# A minibinder against a bacterial Lrp/AsnC family transcriptional regulator

The binder covers a β-strand of this regulator and the acidic, leucine-bearing helical surface beside it. Its third strand pairs with the target strand, while its second helix lies against the helical surface.

Target: MPELDASDLAILARLQRDGRIANVDLAEEVSLSPSATLRRTKAMEAQGLISGYRAELDREQLGLELTVFIELTVSGHSRQSARELEEGLTAIPYVVAVHLVSGDADFLVEAVVPSLAVYEEVLLDRVLAIEPVSAARSIFVLRSALTRGPLPLEHLQPPTRPGGARKAHPGS

Starting binder: MKLEIDVENATREEVIEALREVLNGASKFSDESIDRLADLIERHGIKSAELEPGPDGALAYVLRR

The two are predicted to dock like this:
């Protein structure tokens, strides 16, 4: 596969904002024919660069009113016990992210729950039931300014870019 | 500011009273939340709790075995 060029980056950037954009509209925006655009998109999907498409849901309209980050300290740090803990954490309802982290904590977990009661009764109770967990620090989000913004692509662009030009002529 | 509570040898009532005193005025932490925390402390053998109150009742709380 060739390296990503400016058109490939433009396709990726647009798809991150609207994965349901029609191919003809995407092609127009990146100044390629529809067939060239489709081939490039399919190639990036096939190589796993585009790993999937998902609906983005509104937490507030779904009644998911509370976001909590949980720092976990665990006893015993074998590779097997870390994998078992990761599996246990990802199986807990309302957990949306699990990270092995550096620093004083061992794991950082993100949970999105309908209420503090659900967090404490369902999620934190199950987290504390996991055998190697020795401490859990619950950090309550007051306001989210940005969640899961688009991935940056700036490091992939050549140093001086005027941007892609679109051809104006129909009939390609 | 962090406030530490040693709960290892405390009765349930002592735990509730300590939590209420630290969390006083925090809007997110009703009497029901304090009861739920006391339940978690008792059920999971928690030995210490650390609380960090905030201006809108936003807290970090730490439960340690």
């Amino acid at each position: 596969m060739p390296e990503l060029d400016a058109s490939d980056l433009a396709i990726l950037a647009r798809l991150q904002r609207d994965g349901r954009i029609a191919n003809v509209d995407l092609a127009e925006e990146v100044s390629l024919s529809p067939s060239a655009t489709l081939r490039r998109t399919k190639a990036m999907e096939a190589q796993g660069l585009i790993s999937g498409y998902r609906a983005e849901l509104d937490r507030e309209q779904l009644g998911l009113e509370l976001t909590v980050f949980i720092e976990l300290t665990v006893s015993g740090h074998s590779r097997q016990s870390a994998r078992e803990l990761e599996e246990g954490l990802t199986a807990i309802p309302y957990v949306v992210a699990v990270h092995l982290v550096s620093g004083d904590a061992d794991f950082l977990v993100e949970a999105v729950v309908p209420s503090l009661a659900v967090y404490e009764e369902v999620l934190l109770d199950r987290v504390l039931a996991i055998e190697p967990v020795s401490a859990a620090r619950s950090i309550f989000v007051l306001r989210s300014a940005l969640t899961r913004g688009p991935l940056p692509l700036e490091h992939l662009q050549p140093p001086t870019r005027p941007g892609g030009a679109r051809k104006a002529h129909p009939g390609s | 500011m962090k406030l530490e509570i040693d709960v290892e040898n405390a009765t349930r009532e002592e735990v509730i009273e300590a939590l209420r005193e630290v969390l006083n005025g925090a809007s997110k932490f009703s009497d029901e939340s304090i009861d739920r925390l006391a339940d978690l402390i008792e059920r999971h053998g928690i030995k210490s709790a650390e609380l960090e109150p905030g201006p809108d009742g936003a807290l970090a709380y730490v439960l340690r075995r």

All structures and binding changes here are computational predictions, not observations. Residues numbered up to 65 are the binder's, and higher numbers are the target's. Each trial modifies the working design, the best so far.

## Trial 1: K28E and P53R

Loop residue K28 grazes L66 and L116, while P53 has no stable target contact. Benchmarked against the working design, the variant ranks higher for predicted binding and replaces it. E28 only brushes L116, and R53 makes no lasting contact. Elsewhere, L59 gains contact with F140 and Y61 loses its hydrogen bond to E120, leaving no clear explanation.

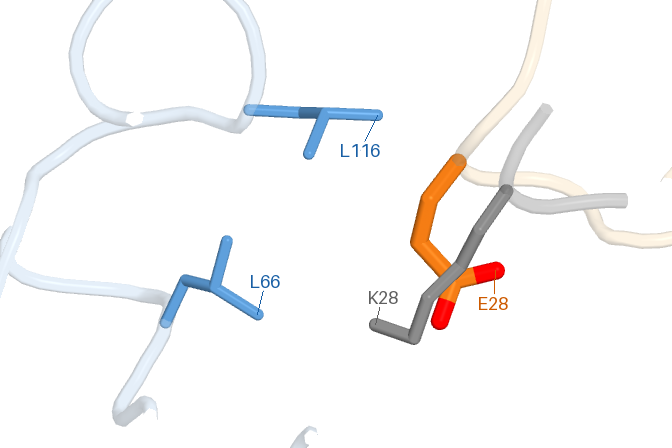
K28E near target L66 and L116, with the old side chain gray, the new one orange and target residues blue. Each close-up shows one of several predicted models, with close polar atoms joined by dashes; the description keeps to bonds found in a majority of the models.

## Trial 2: S33D and H44F

In the second helix, S33 hydrogen-bonds to E120, and H44 to the side chain and backbone of D125. Should the binder carry both mutations, its predicted affinity falls sharply, so neither is kept. D33 places negative charge beside E120. F44 still touches D125, L128 and A129 but cannot hydrogen-bond. Either change could be costly against this acidic surface.

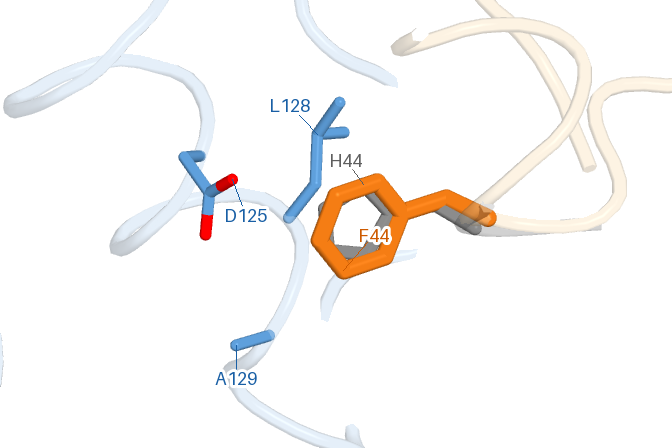
H44F with target D125, L128 and A129.

## Trial 3: F29Y, Y61S and V62I

Loop residue F29 touches L116 and F140. On the pairing strand, Y61 lies against L124, S138 and F140, and V62 against R137. The predicted effect on binding is a large reduction, and the variant is dropped. S61 retains only its backbone bond to S138, Y29 loses F140, and the E52–R137 salt bridge disappears, although I62 still meets R137. Removing the ring at 61 plausibly leaves a gap.

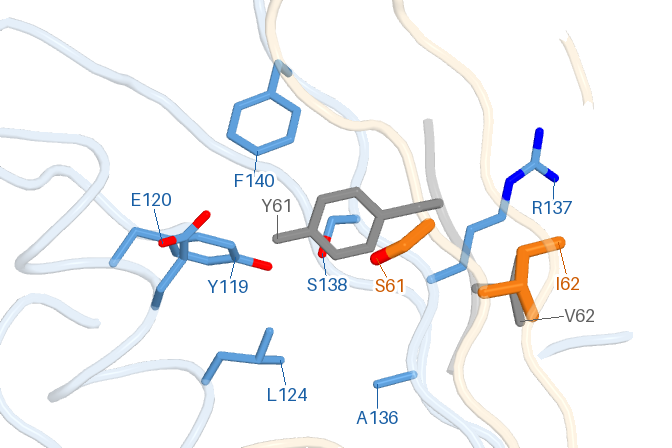
Y61S and V62I with target residues including L124, R137, S138 and F140.

## Trial 4: P55E, L59Y and V62T

P55 has no stable contact, L59 touches F140 and bonds to its backbone, and V62 meets R137. Together the mutations boost predicted binding and enter the working design. Y59 and T62 keep the same partners, and E55 gains none, while the backbone bond to F140 and the S33–E120 bond lapse. Aromatic contact with F140 and threonine's preference for strands may help, but neither is isolated.

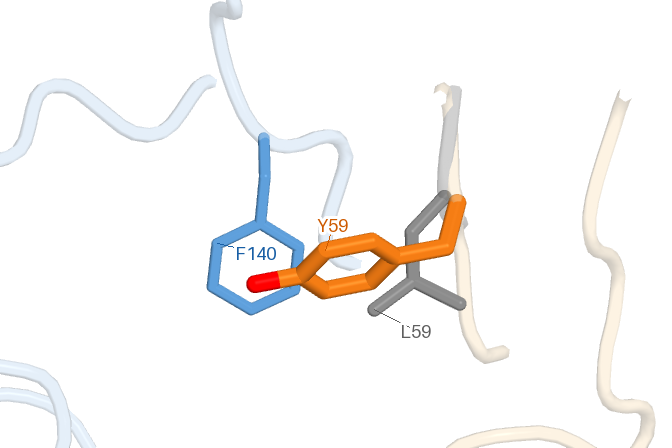
L59Y beside target F140.

## Trial 5: L3K, V7A and G57D

L3 and V7 lack stable contacts, and loop residue G57 skims L142. In this variant, predicted recognition of the target is about equal to that of the working design, which stays. None of the new residues engages the target, and a restored Y61–E120 hydrogen bond brings no evident benefit.

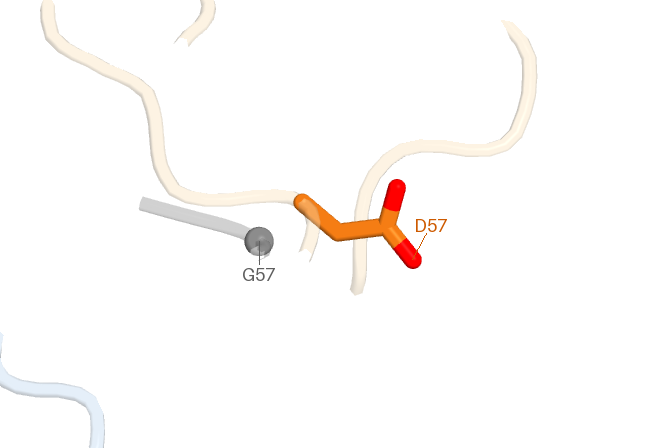
G57D, with no target residue close enough to draw.

## Trial 6: F29Y, A60F and R65E

F29 touches L116 and A60 touches I139, while terminal R65 hydrogen-bonds to the backbone of L128, I130 and V133. Given these mutations, the binder is expected to bind far worse, and they are discarded. No reliable bound structure emerges, so new contacts are unknown. Glutamate's inability to donate hydrogen bonds to backbone carbonyls is one possible cause.

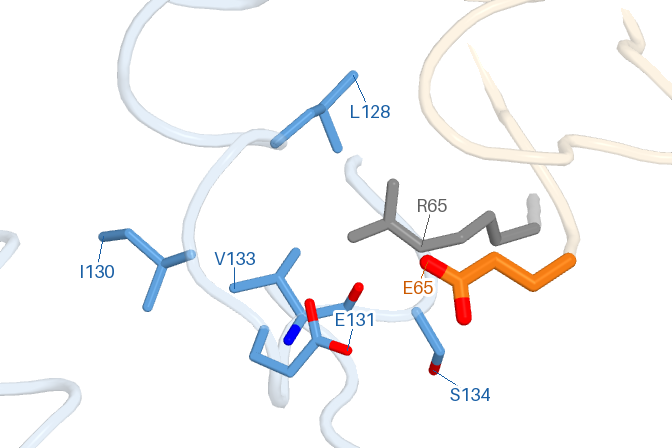
R65E with target L128, I130, E131, V133 and S134.

## Trial 7: E17A, L19F and A26V

These residues, in the first helix and following loop, make no stable target contact. Against the working design, the variant ranks higher for predicted binding and is carried forward. The replacements also stay off the interface, but S33 regains its bond to E120. An indirect effect through the binder's fold is possible.

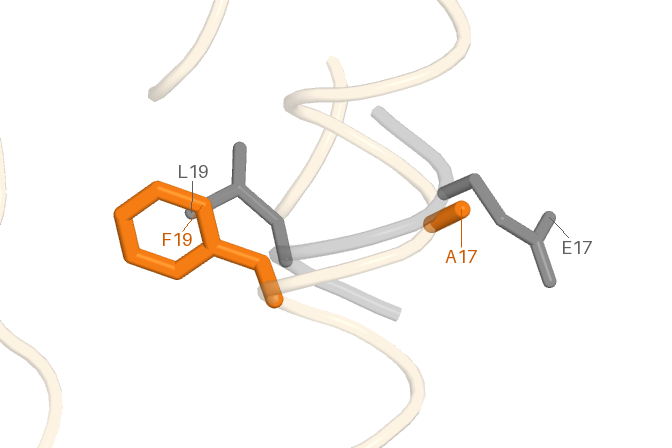
E17A and L19F, with no target residue close enough to draw.

## Trial 8: L40P, H44Y and Y59F

L40 rests against E120, L124 and D125, H44 bonds to D125, and Y59 touches F140. With these mutations, predicted affinity falls steeply, and they are set aside. Y44 preserves the D125 bonds and F59 still meets F140, but S33 and R36 lose their polar links to E120. Although P40 still touches the target, proline probably distorts the helix.

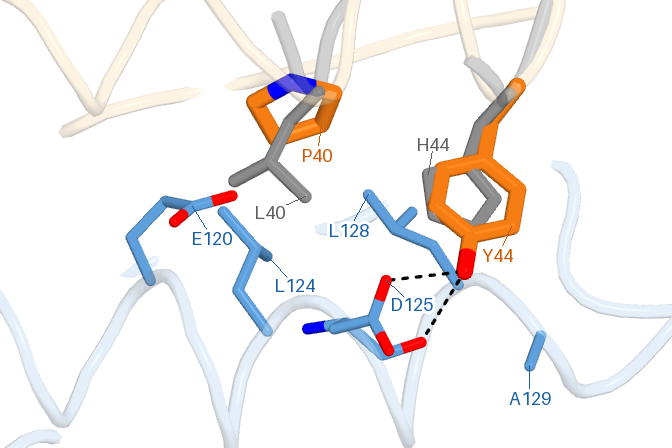
H44Y and L40P with target E120, L124, D125, L128 and A129.

## Trial 9: L37I, G57N and A60L

L37 contacts E120, G57 skims L142, and A60 touches I139. The predicted effect on binding is a reduction, so the working design stands. I37 largely withdraws from E120, N57 remains peripheral, and L60 reaches R137 as well as I139. Looser helix contact or crowding along the strand could be responsible.

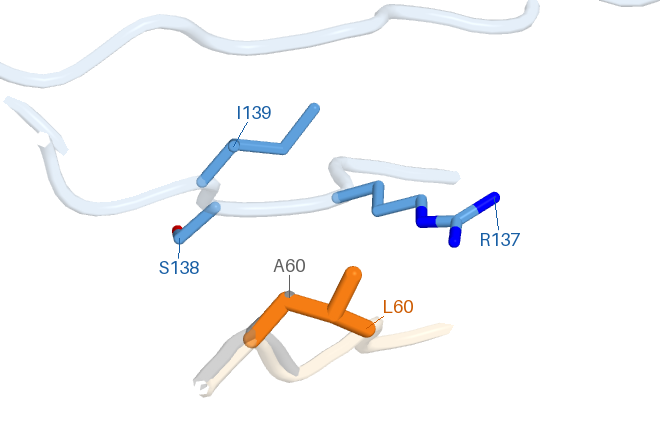
A60L with target R137, S138 and I139.

## Trial 10: L3K, A49I and G57D

L3 and A49, in the first two strands, have no stable target contact, and G57 skims L142. The combination boosts predicted binding and becomes the working design. No new contact appears, and F29 loosens from L116. L3K and G57D were neutral alongside V7A in trial 5, so strand-favoring I49 may contribute, although the background also differs.

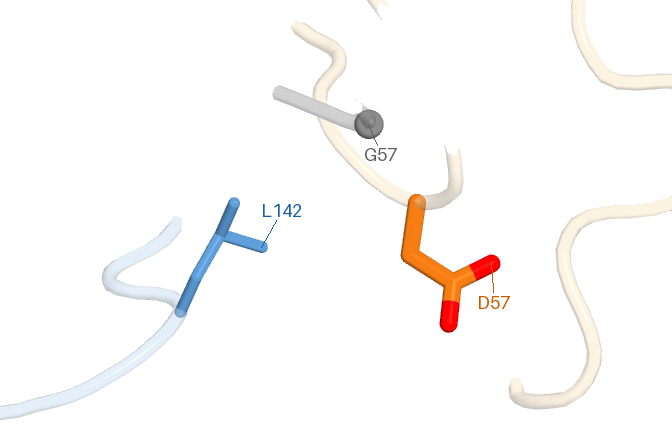
G57D near target L142.

## Trial 11: H44F and Y61F

H44 bonds to D125, and Y61 lies against L124, S138 and F140. Predicted recognition is poorer than in the working design, and the variant is dropped. F44 again forfeits both D125 bonds, while F61 trades L124 for Y119. The lost bonds are a likely cost, though the shifted ring may also matter.

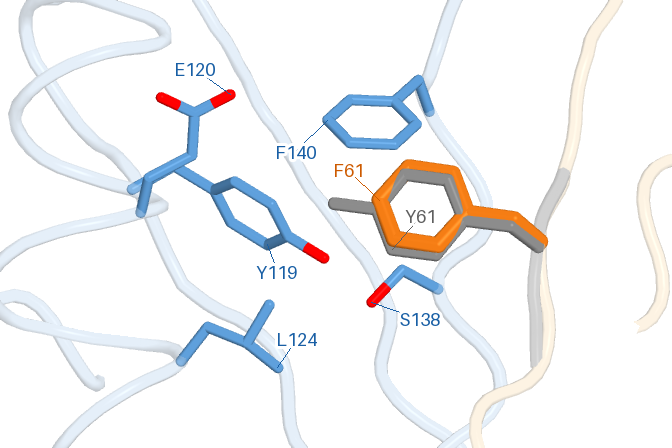
Y61F with target Y119, E120, L124, S138 and F140.

## Trial 12: A60Y and R65I

A60 touches I139, and R65 bonds to the backbone of L128, I130 and V133. With both mutations, the binder is expected to bind much more weakly, and neither is retained. Y60 adds contact with R137, but I65 holds only S134. The added bulk apparently cannot replace arginine's hydrogen bonds and may itself crowd the strand.

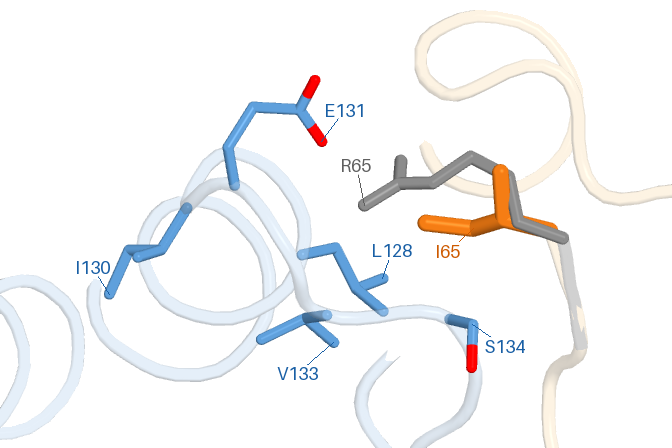
R65I with target L128, I130, E131, V133 and S134.

## Trial 13: L37Y and Y61W

L37 contacts E120, and Y61 spans L124, S138 and F140. Compared with the working design, the variant ranks far lower for predicted binding and is discarded. Y37 now reaches L124, while W61 loses side-chain contact with L124 and S138. The two enlarged residues may compete for space.

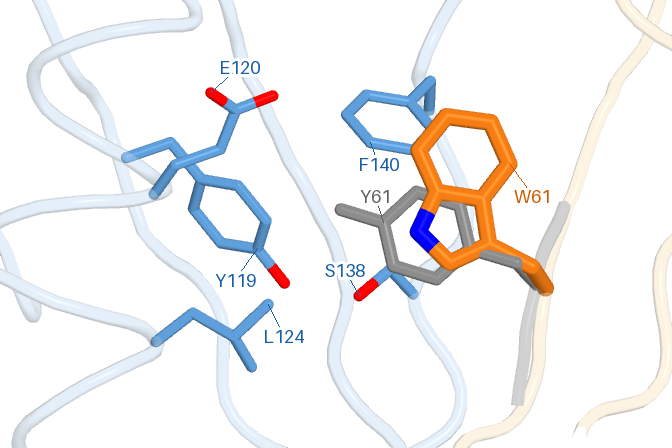
Y61W with target Y119, E120, L124, S138 and F140.

## Trial 14: F29M, R36Y and L37R

F29 grazes L116 and E120, R36 forms salt bridges with E120 and E121, and L37 contacts E120. Should the binder carry these mutations, predicted affinity drops sharply, so they are not kept. M29 disengages, Y36 makes no polar link, and the S33–E120 bond is lost. R37 bridges to E120, but relocating the charge seems insufficient compensation.

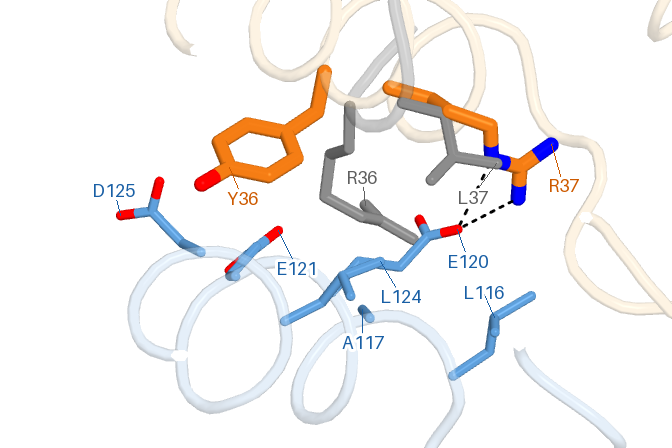
R36Y and L37R with target residues including E120, E121 and L124.

## Trial 15: F29Y, L63Y and R65A

F29 grazes L116 and E120, L63 pairs with the A136 backbone, and R65 bonds to the backbone of L128, I130 and V133. The predicted effect is a large loss of binding, leaving the working design unchanged. Y29 touches L116 and Y63 gains L124 and L128, but A65 keeps only its backbone bond to S134. The missing arginine bonds may outweigh the new contacts.

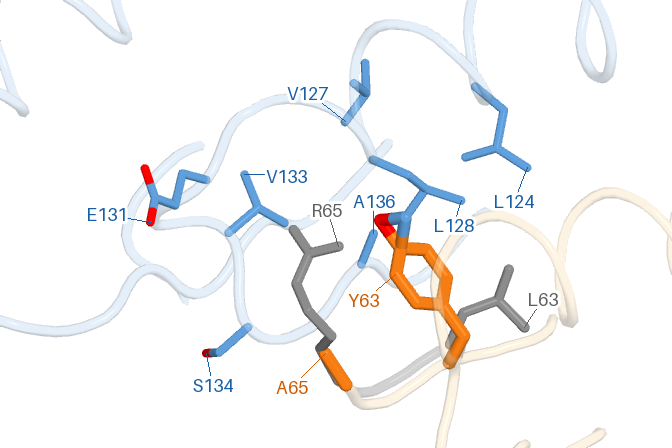
L63Y and R65A with target residues including L124, L128, V133 and S134.

## Trial 16: R36H, A58K and R65K

R36 bridges to E120 and E121, A58 skims L142, and R65 bonds to the target backbone. These mutations leave predicted binding about as it was and are not adopted. H36 hydrogen-bonds to both glutamates, K58 stays peripheral, and K65 reproduces arginine's bonds to L128, I130 and V133. Preserving hydrogen-bond donors likely explains the tolerance.

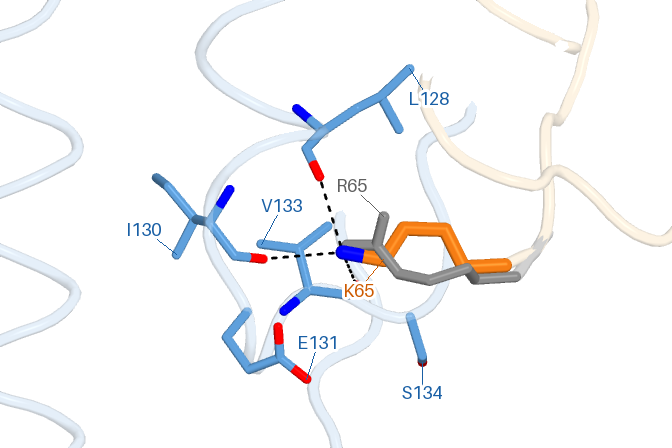
R65K with target L128, I130, E131, V133 and S134.

## Trial 17: R36V, Y61H and R65M

R36 engages E120 and E121, Y61 spans L124, S138 and F140, and R65 bonds to the target backbone. Predicted recognition is poorer than in the working design, and the variant is dropped. V36 merely touches E120, H61 exchanges L124 for a hydrogen bond to Y119, and M65 contacts L128 without side-chain hydrogen bonds. Losing donors at 36 and 65 plausibly outweighs the new bond.

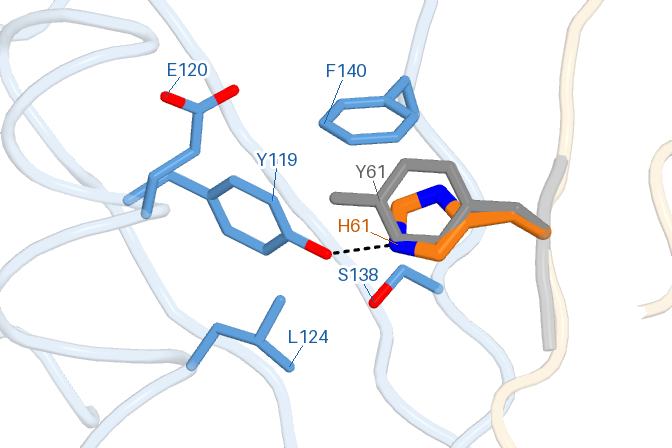
Y61H with target Y119, E120, L124, S138 and F140.

## The final design

The best design comes from trial 10 and carries the mutations of trials 1, 4, 7 and 10. It is predicted to bind far better than the starting binder, with a confidently modelled interface.

Final binder: MKKEIDVENATREEVIAAFREVLNGVSEFSDESIDRLADLIERHGIKSIELERGEDDAYAYTLRR

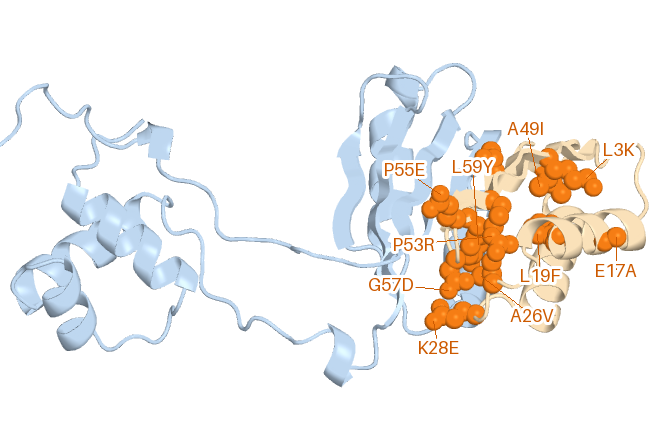
The final complex, with the target pale blue, the binder pale orange and side chains that differ from the start as orange spheres.

## What the target wants from a binder

The predictions favor a strand paired with target S134, A136 and S138, beside a helix that offers hydrogen-bond donors and positive charge. S33 and R36 address target E120 and E121, R43 and H44 address D125, and L37 and L40 fill the space between. Histidine appears tolerable at 36.

Along the strand, the favored residues are tyrosine at 59 against F140, small alanine at 60 against I139, tyrosine at 61 against L124 and F140, and arginine or lysine at 65 to reach the target backbone. T62 and E52 meet target R137.

The predictions discourage negative charge near E120, proline in the contact helix, bulk at 60, replacing F29, L37 or Y61, and removing donors at 36, 44 or 65. Every trial combines mutations, so these preferences are inferences. Most retained changes lie outside the main interface, suggesting that its polar contacts are best preserved while the surrounding scaffold is varied.